Changes to a minibinder against an Hsp90 ATPase activator homologue

Our target is an Activator of Hsp90 ATPase homologue 1/2-like C-terminal domain-containing protein from Pseudomonadota: MNKRAEPPPHDRLVLEYALEAPPEKVWRALSIPELREQWLPTGDLAQAEPLATTPGEAVSYRLRDDQPPFLESVVTLQIVPDTGGGSLLRIIHQLDAANDGPTTVMRAA

We start from this 71-residue minibinder: SGRIFDRALALPEAIVELDAEGRSREEIRGRRVIMRAFDADGRLVAEGRATLGNLREENRRLRREYLAYLQ

Modelled complex:
Amino acid sequence: MNKRAEPPPHDRLVLEYALEAPPEKVWRALSIPELREQWLPTGDLAQAEPLATTPGEAVSYRLRDDQPPFLESVVTLQIVPDTGGGSLLRIIHQLDAANDGPTTVMRAA
Amino acid sequence: SGRIFDRALALPEAIVELDAEGRSREEIRGRRVIMRAFDADGRLVAEGRATLGNLREENRRLRREYLAYLQ
Repeated sequence: MNKRAEPPPHDRLVLEYALEAPPEKVWRALSIPELREQWLPTGDLAQAEPLATTPGEAVSYRLRDDQPPFLESVVTLQIVPDTGGGSLLRIIHQLDAANDGPTTVMRAA
Repeated sequence: SGRIFDRALALPEAIVELDAEGRSREEIRGRRVIMRAFDADGRLVAEGRATLGNLREENRRLRREYLAYLQ
């Protein structure tokens, strides 16, 4: 088992919510700007455009902390249809600025 | 940091607004939510059950458990 001098990111978090709402409604809450603003204000985004989008299934955004040292991160939201017509919403948060630290030696603003 | 928990708190509420189209608020508020939080190794760190009506309180509890685990 190979380990680096410092552990890989402990800054990865996975949340799962099992919801009764169907995947289509969950997707609307993630993707329609007015609804997205309720849970993810544009002011928290490092950029307005998602990093990746698989319509109806997943979307990723780059976030930027508003306090020093202004770390950036990536949140990925995934929707998996659940039994009974509901949804499993998976939220994966990963600190980006340190996710491969040795190669990112330059500006850590 | 705990910032993602604060964002996750609001997302189920946004879903409630959409799901309420053509439905009663009592039905929507009674819907169950199961919450799970995992660490980087995939280990379950915290779990909770809530309804959409008390999700905010349960999410704060989940956040406290997760942060205590990291200590």

Let's begin with the site. The binder's first helix lies along a hydrophobic surface that includes the target's Tyr17, Leu19, Leu30 and Trp39, with charged residues at either end. Beside that helix, a binder strand makes backbone hydrogen bonds to the target's Val14, Glu16 and Ala18. Every structure and outcome here is computed, and none has been measured.

1. We first try L11M, and the modelled interaction gets weaker. Binder Leu11, in the first helix, nestles against the target's Leu30, Trp39 and Leu89. Methionine keeps Trp39 but trades the other two for Leu77 and Ile91. A branched side chain may fit this pocket better than a flexible one, and leucine stays.

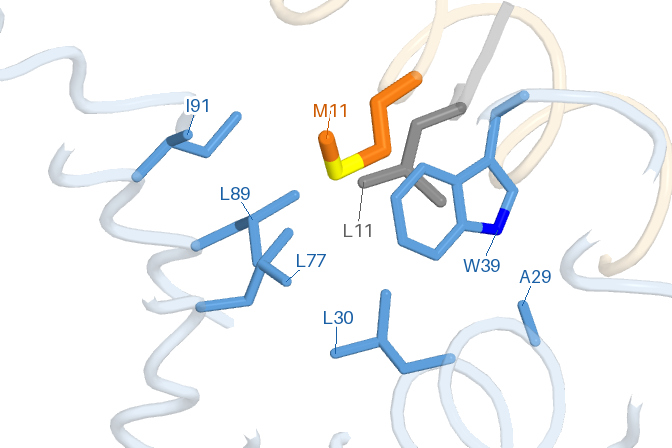
L11M near target Leu30, Trp39 and Leu89, with the old side chain gray, the new one orange and target residues blue. Each close-up shows one of several predicted models, with close polar atoms joined by dashes; the text follows the consensus of the predictions, so the two can differ.

2. R3Y and Y66F together are predicted to diminish binding sharply. Binder Arg3 forms salt bridges with the target's Asp44, Asp65 and Asp66, while binder Tyr66, in the third helix, touches target Leu13. The variant cannot be placed reliably. Lost charge is a plausible cause, but we cannot separate the changes, and both are dropped.

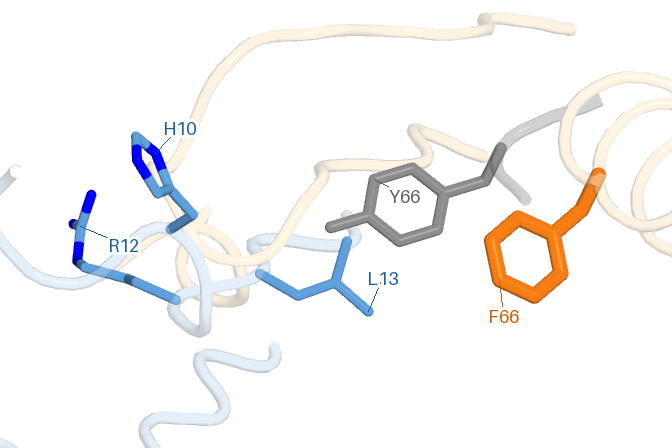
Y66F, laid onto the earlier design's pose, near target His10, Arg12 and Leu13.

3. With A14E and M35P, the modelled interaction gets much weaker. In the binder, helical Ala14 only grazes target Gln38, and Met35 rests on target Tyr17 from the strand. No dependable complex emerges. Proline lacks a backbone amide hydrogen and may distort the strand, though the glutamate could also contribute. We keep neither.

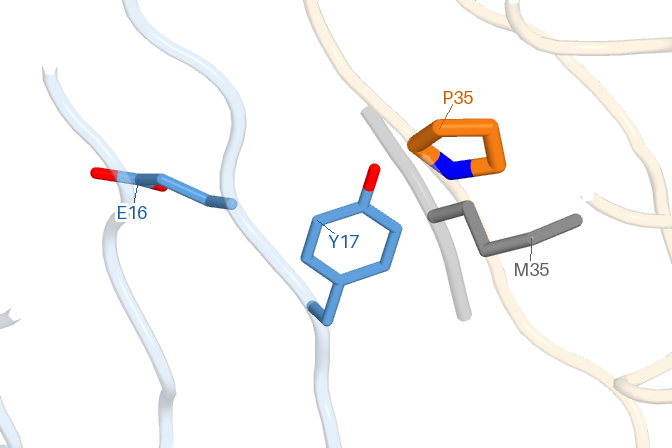
M35P beside target Glu16 and Tyr17.

4. Next comes I34T, which is predicted to boost binding. Either residue at this strand position hydrogen-bonds to target Ala18, backbone to backbone. Elsewhere, binder Leu70 reaches target His10 while binder Arg3 loses salt bridges, so the contacts offer no clear explanation. Threonine, strand-friendly but more polar, joins the best design so far.

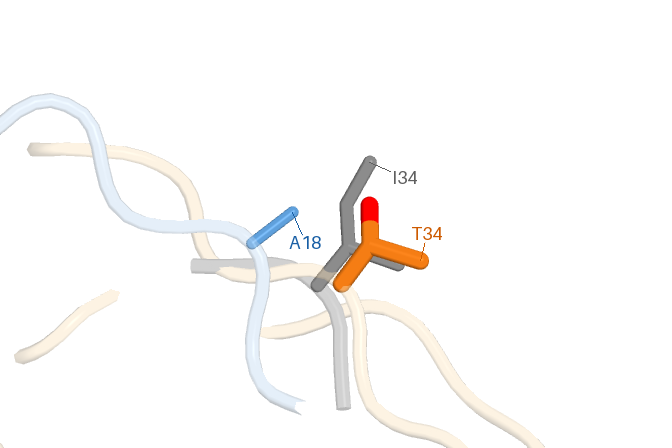
I34T opposite target Ala18.

5. M35R makes the modelled interaction far weaker. The binder's methionine lies against target Tyr17, whereas the arginine variant has no trustworthy placement. A charge is probably hard to accommodate where a nonpolar side chain covers that ring, so Met35 remains.

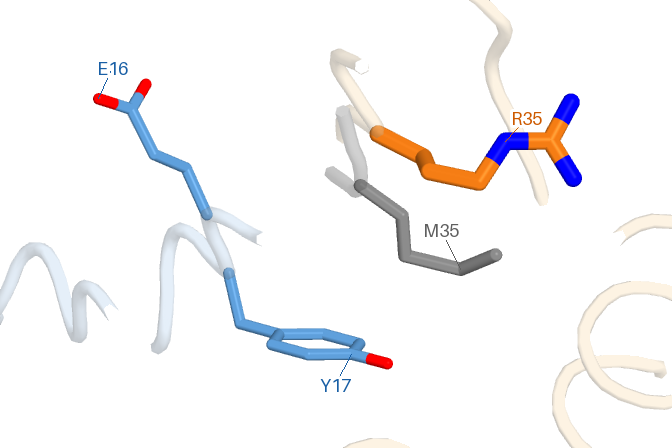
M35R, superposed on the earlier design's pose, with target Glu16 and Tyr17.

6. Now take V16A: the modelled interaction gets stronger. Neither side chain at this first-helix position keeps contact with the target. Binder Ala8 does regain target Tyr17, and binder Arg3 recovers its salt bridge to target Asp44, so perhaps the helix settles differently. We carry alanine forward.

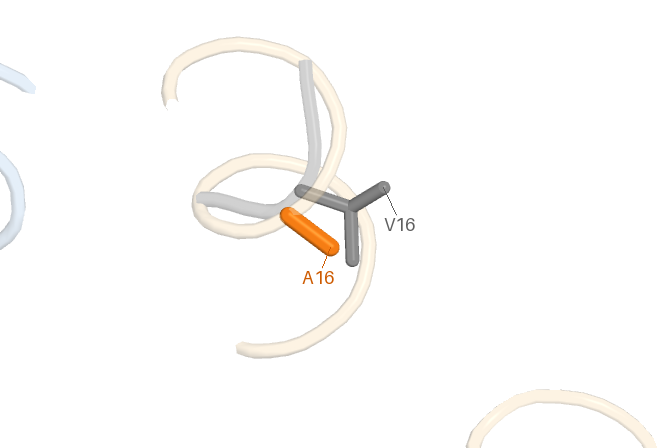
V16A, with no target residue near enough to draw.

7. D19Q leaves predicted binding about the same. Binder Asp19, at the end of the first helix, touches target Ala21 and forms a salt bridge with target Lys25. Glutamine retains only Ala21, suggesting that this charge pair is dispensable. The best design so far keeps aspartate.

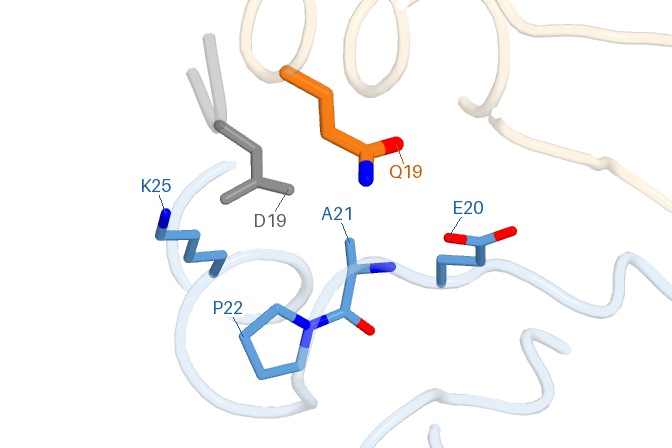
D19Q near target Ala21 and Lys25.

8. The pair P12V and A37L is predicted to boost binding greatly. Like the proline, binder Val12 meets the target's Tyr17 and Leu19, but its backbone can donate a helical hydrogen bond. On the strand, leucine turns a glancing contact into packing against the target's Leu13 and Leu15. This trial alone cannot divide the credit, and both go forward.

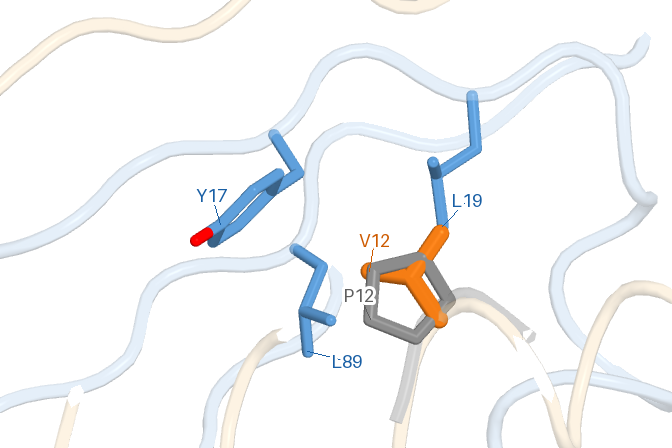
P12V with target Tyr17, Leu19 and Leu89.

9. When L11F is combined with L70F, the modelled interaction weakens. Binder Phe11 adds the target's Val26 and Leu77 to leucine's partners, and binder Phe70, in the third helix, adds target Pro9 to His10. Yet the binder's Arg7 and Ile15 lose packing. Perhaps the ring at 11 nudges the helix aside, though either change could be responsible. Both leucines stay.

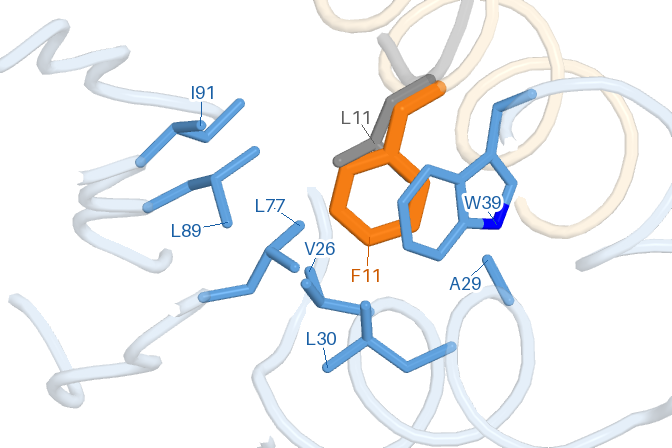
L11F among target Val26, Leu30, Trp39, Leu77 and Leu89.

10. R7I with F38Y has little effect on predicted binding. In the first helix, isoleucine gives up arginine's salt bridge to target Asp44, keeps target Leu40 and adds target Trp39, possibly an even exchange. On the strand, tyrosine preserves phenylalanine's contacts with the target's Val14 and Glu16. Neither is adopted.

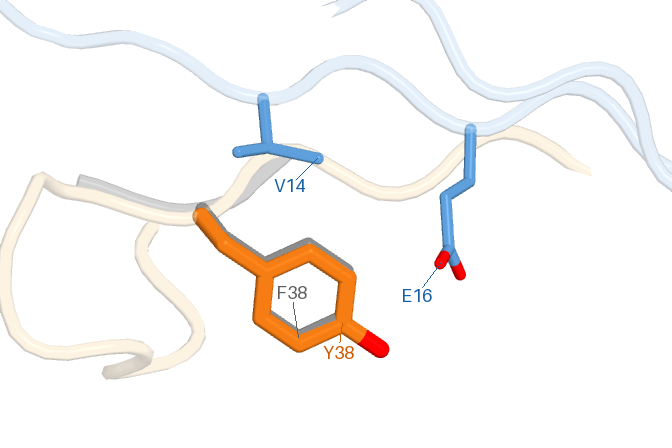
F38Y alongside target Val14 and Glu16.

11. L37A restores the original alanine, and the modelled interaction holds steady. The strand's packing against the target's Leu13 and Leu15 fades here to a light touch. Since binder Val12 is still present, we can infer that P12V supplies most of the gain in trial 8. The best design so far retains Leu37.

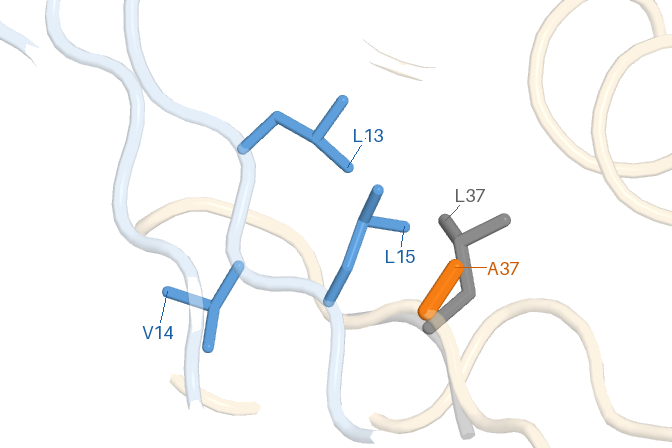
L37A facing target Leu13, Val14 and Leu15.

12. With L18W and L37I, predicted binding is essentially unchanged. In the first helix, tryptophan keeps leucine's contacts with the target's Arg28 and Leu35 and swaps Ala29 for Lys25. On the strand, isoleucine holds target Leu15 but loses Leu13. Both positions seem tolerant, and we keep the leucines.

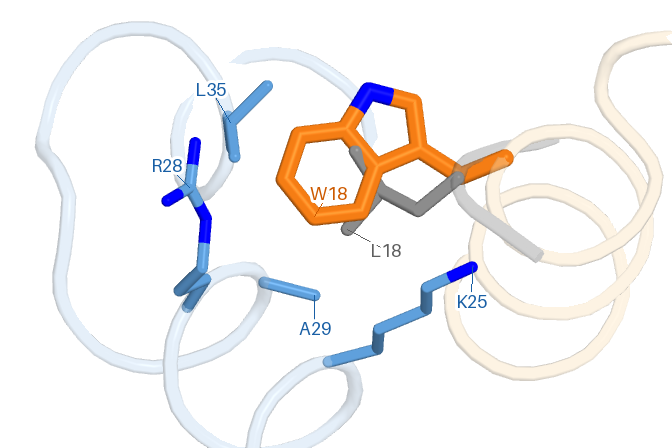
L18W near target Lys25, Arg28, Ala29 and Leu35.

13. I4F is predicted neither to boost nor to diminish binding. Binder Ile4, early in the first helix, touches the target's Ile91 and His93, and phenylalanine reaches Leu13 and Leu15 as well. Broader contact brings no evident benefit, so isoleucine stays.

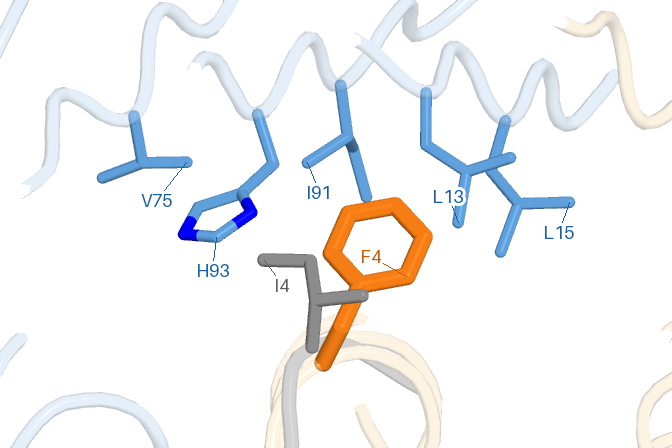
I4F among target Leu13, Leu15, Ile91 and His93.

14. After A40D, the modelled interaction is about as strong as before. Binder Ala40, in a loop, touches target Arg12 and pairs with its backbone. Aspartate keeps the touch, loses the hydrogen bond and approaches the like charge of target Asp11. Loop flexibility may absorb these costs. Alanine remains.

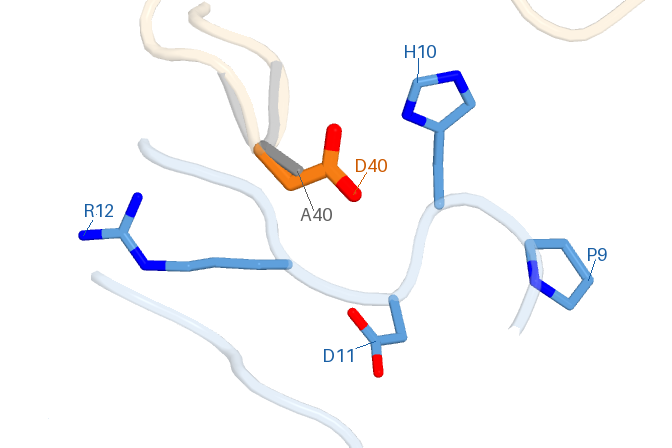
A40D beside target Asp11 and Arg12.

15. L9A is predicted to boost binding. Binder Leu9, in the first helix, has no lasting target contact, and alanine merely brushes target Tyr17. However, the binder's Ser1 and Gly2 gain backbone hydrogen bonds to the target's Arg107 and Ala109, respectively. The benefit therefore looks indirect, and the change enters the best design so far.

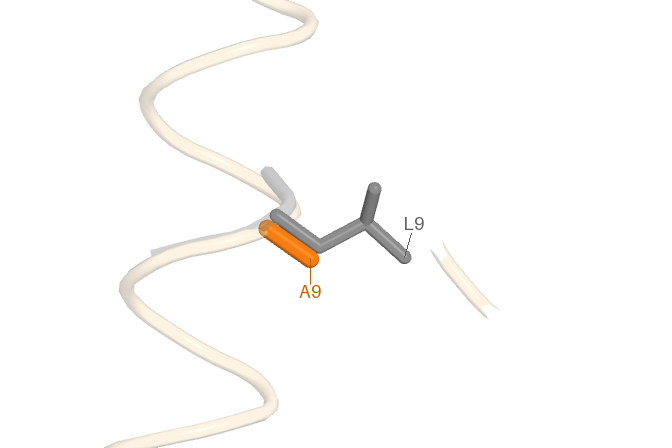
L9A, with no target residue close enough to show.

16. For F5Y, predicted binding hardly moves. Either ring reaches from the first helix to the target's Leu13 and Leu15, so the added hydroxyl appears to be tolerated without helping. We keep phenylalanine.

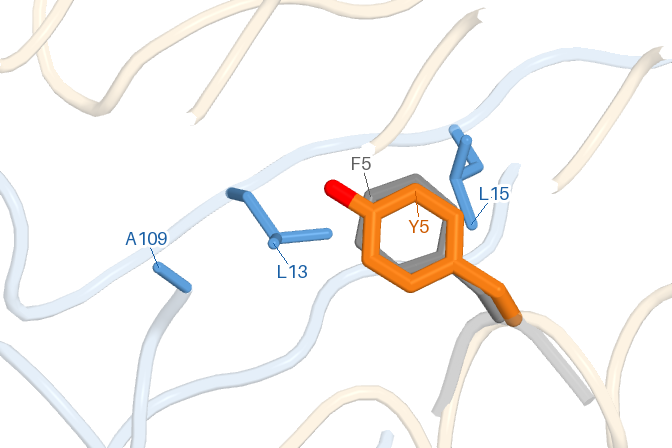
F5Y near target Leu13, Leu15 and Ala109.

17. I4V leaves the modelled interaction much as it is. Binder Ile4 now touches the target's Leu13, Val75 and His93, and the shorter valine gives up Val75. As with phenylalanine, the exact size of this hydrophobic residue seems unimportant. Isoleucine is retained.

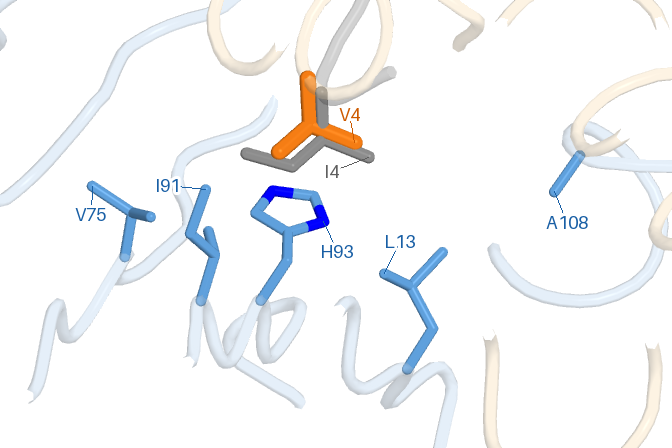
I4V with target Leu13, Val75 and His93.

The best design overall comes from trial 15, carries L9A, P12V, V16A, I34T and A37L, and is predicted to bind far more strongly than the start: SGRIFDRAAALVEAIAELDAEGRSREEIRGRRVTMRLFDADGRLVAEGRATLGNLREENRRLRREYLAYLQ

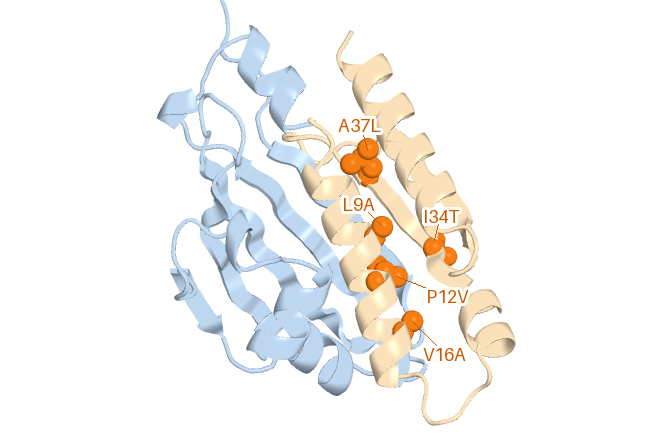
The final complex, with the target pale blue, the binder pale orange and side chains that differ from the start as orange spheres.

So what does this target want? The predictions favor a binder helix that lays Leu11, Val12 and Ile15 on the hydrophobic surface around the target's Tyr17, Leu19, Leu30 and Trp39, with valine much preferred to proline at 12. Beside it, they favor a strand paired through the backbones of binder positions 34, 36 and 38, with nonpolar Met35 against target Tyr17. They also favor less hydrophobic bulk where binder side chains do little at the interface: alanine at 9 and 16, and threonine at 34.

Binder positions 4, 5, 18, 37 and 38 accept the other hydrophobic or aromatic residues tried, and the salt bridges from 7 and 19 appear replaceable. The predictions argue against methionine at 11 and arginine at 35. They also caution against phenylalanine at 11, proline at 35 and removing the positive charge at 3, although those three appear only alongside other changes.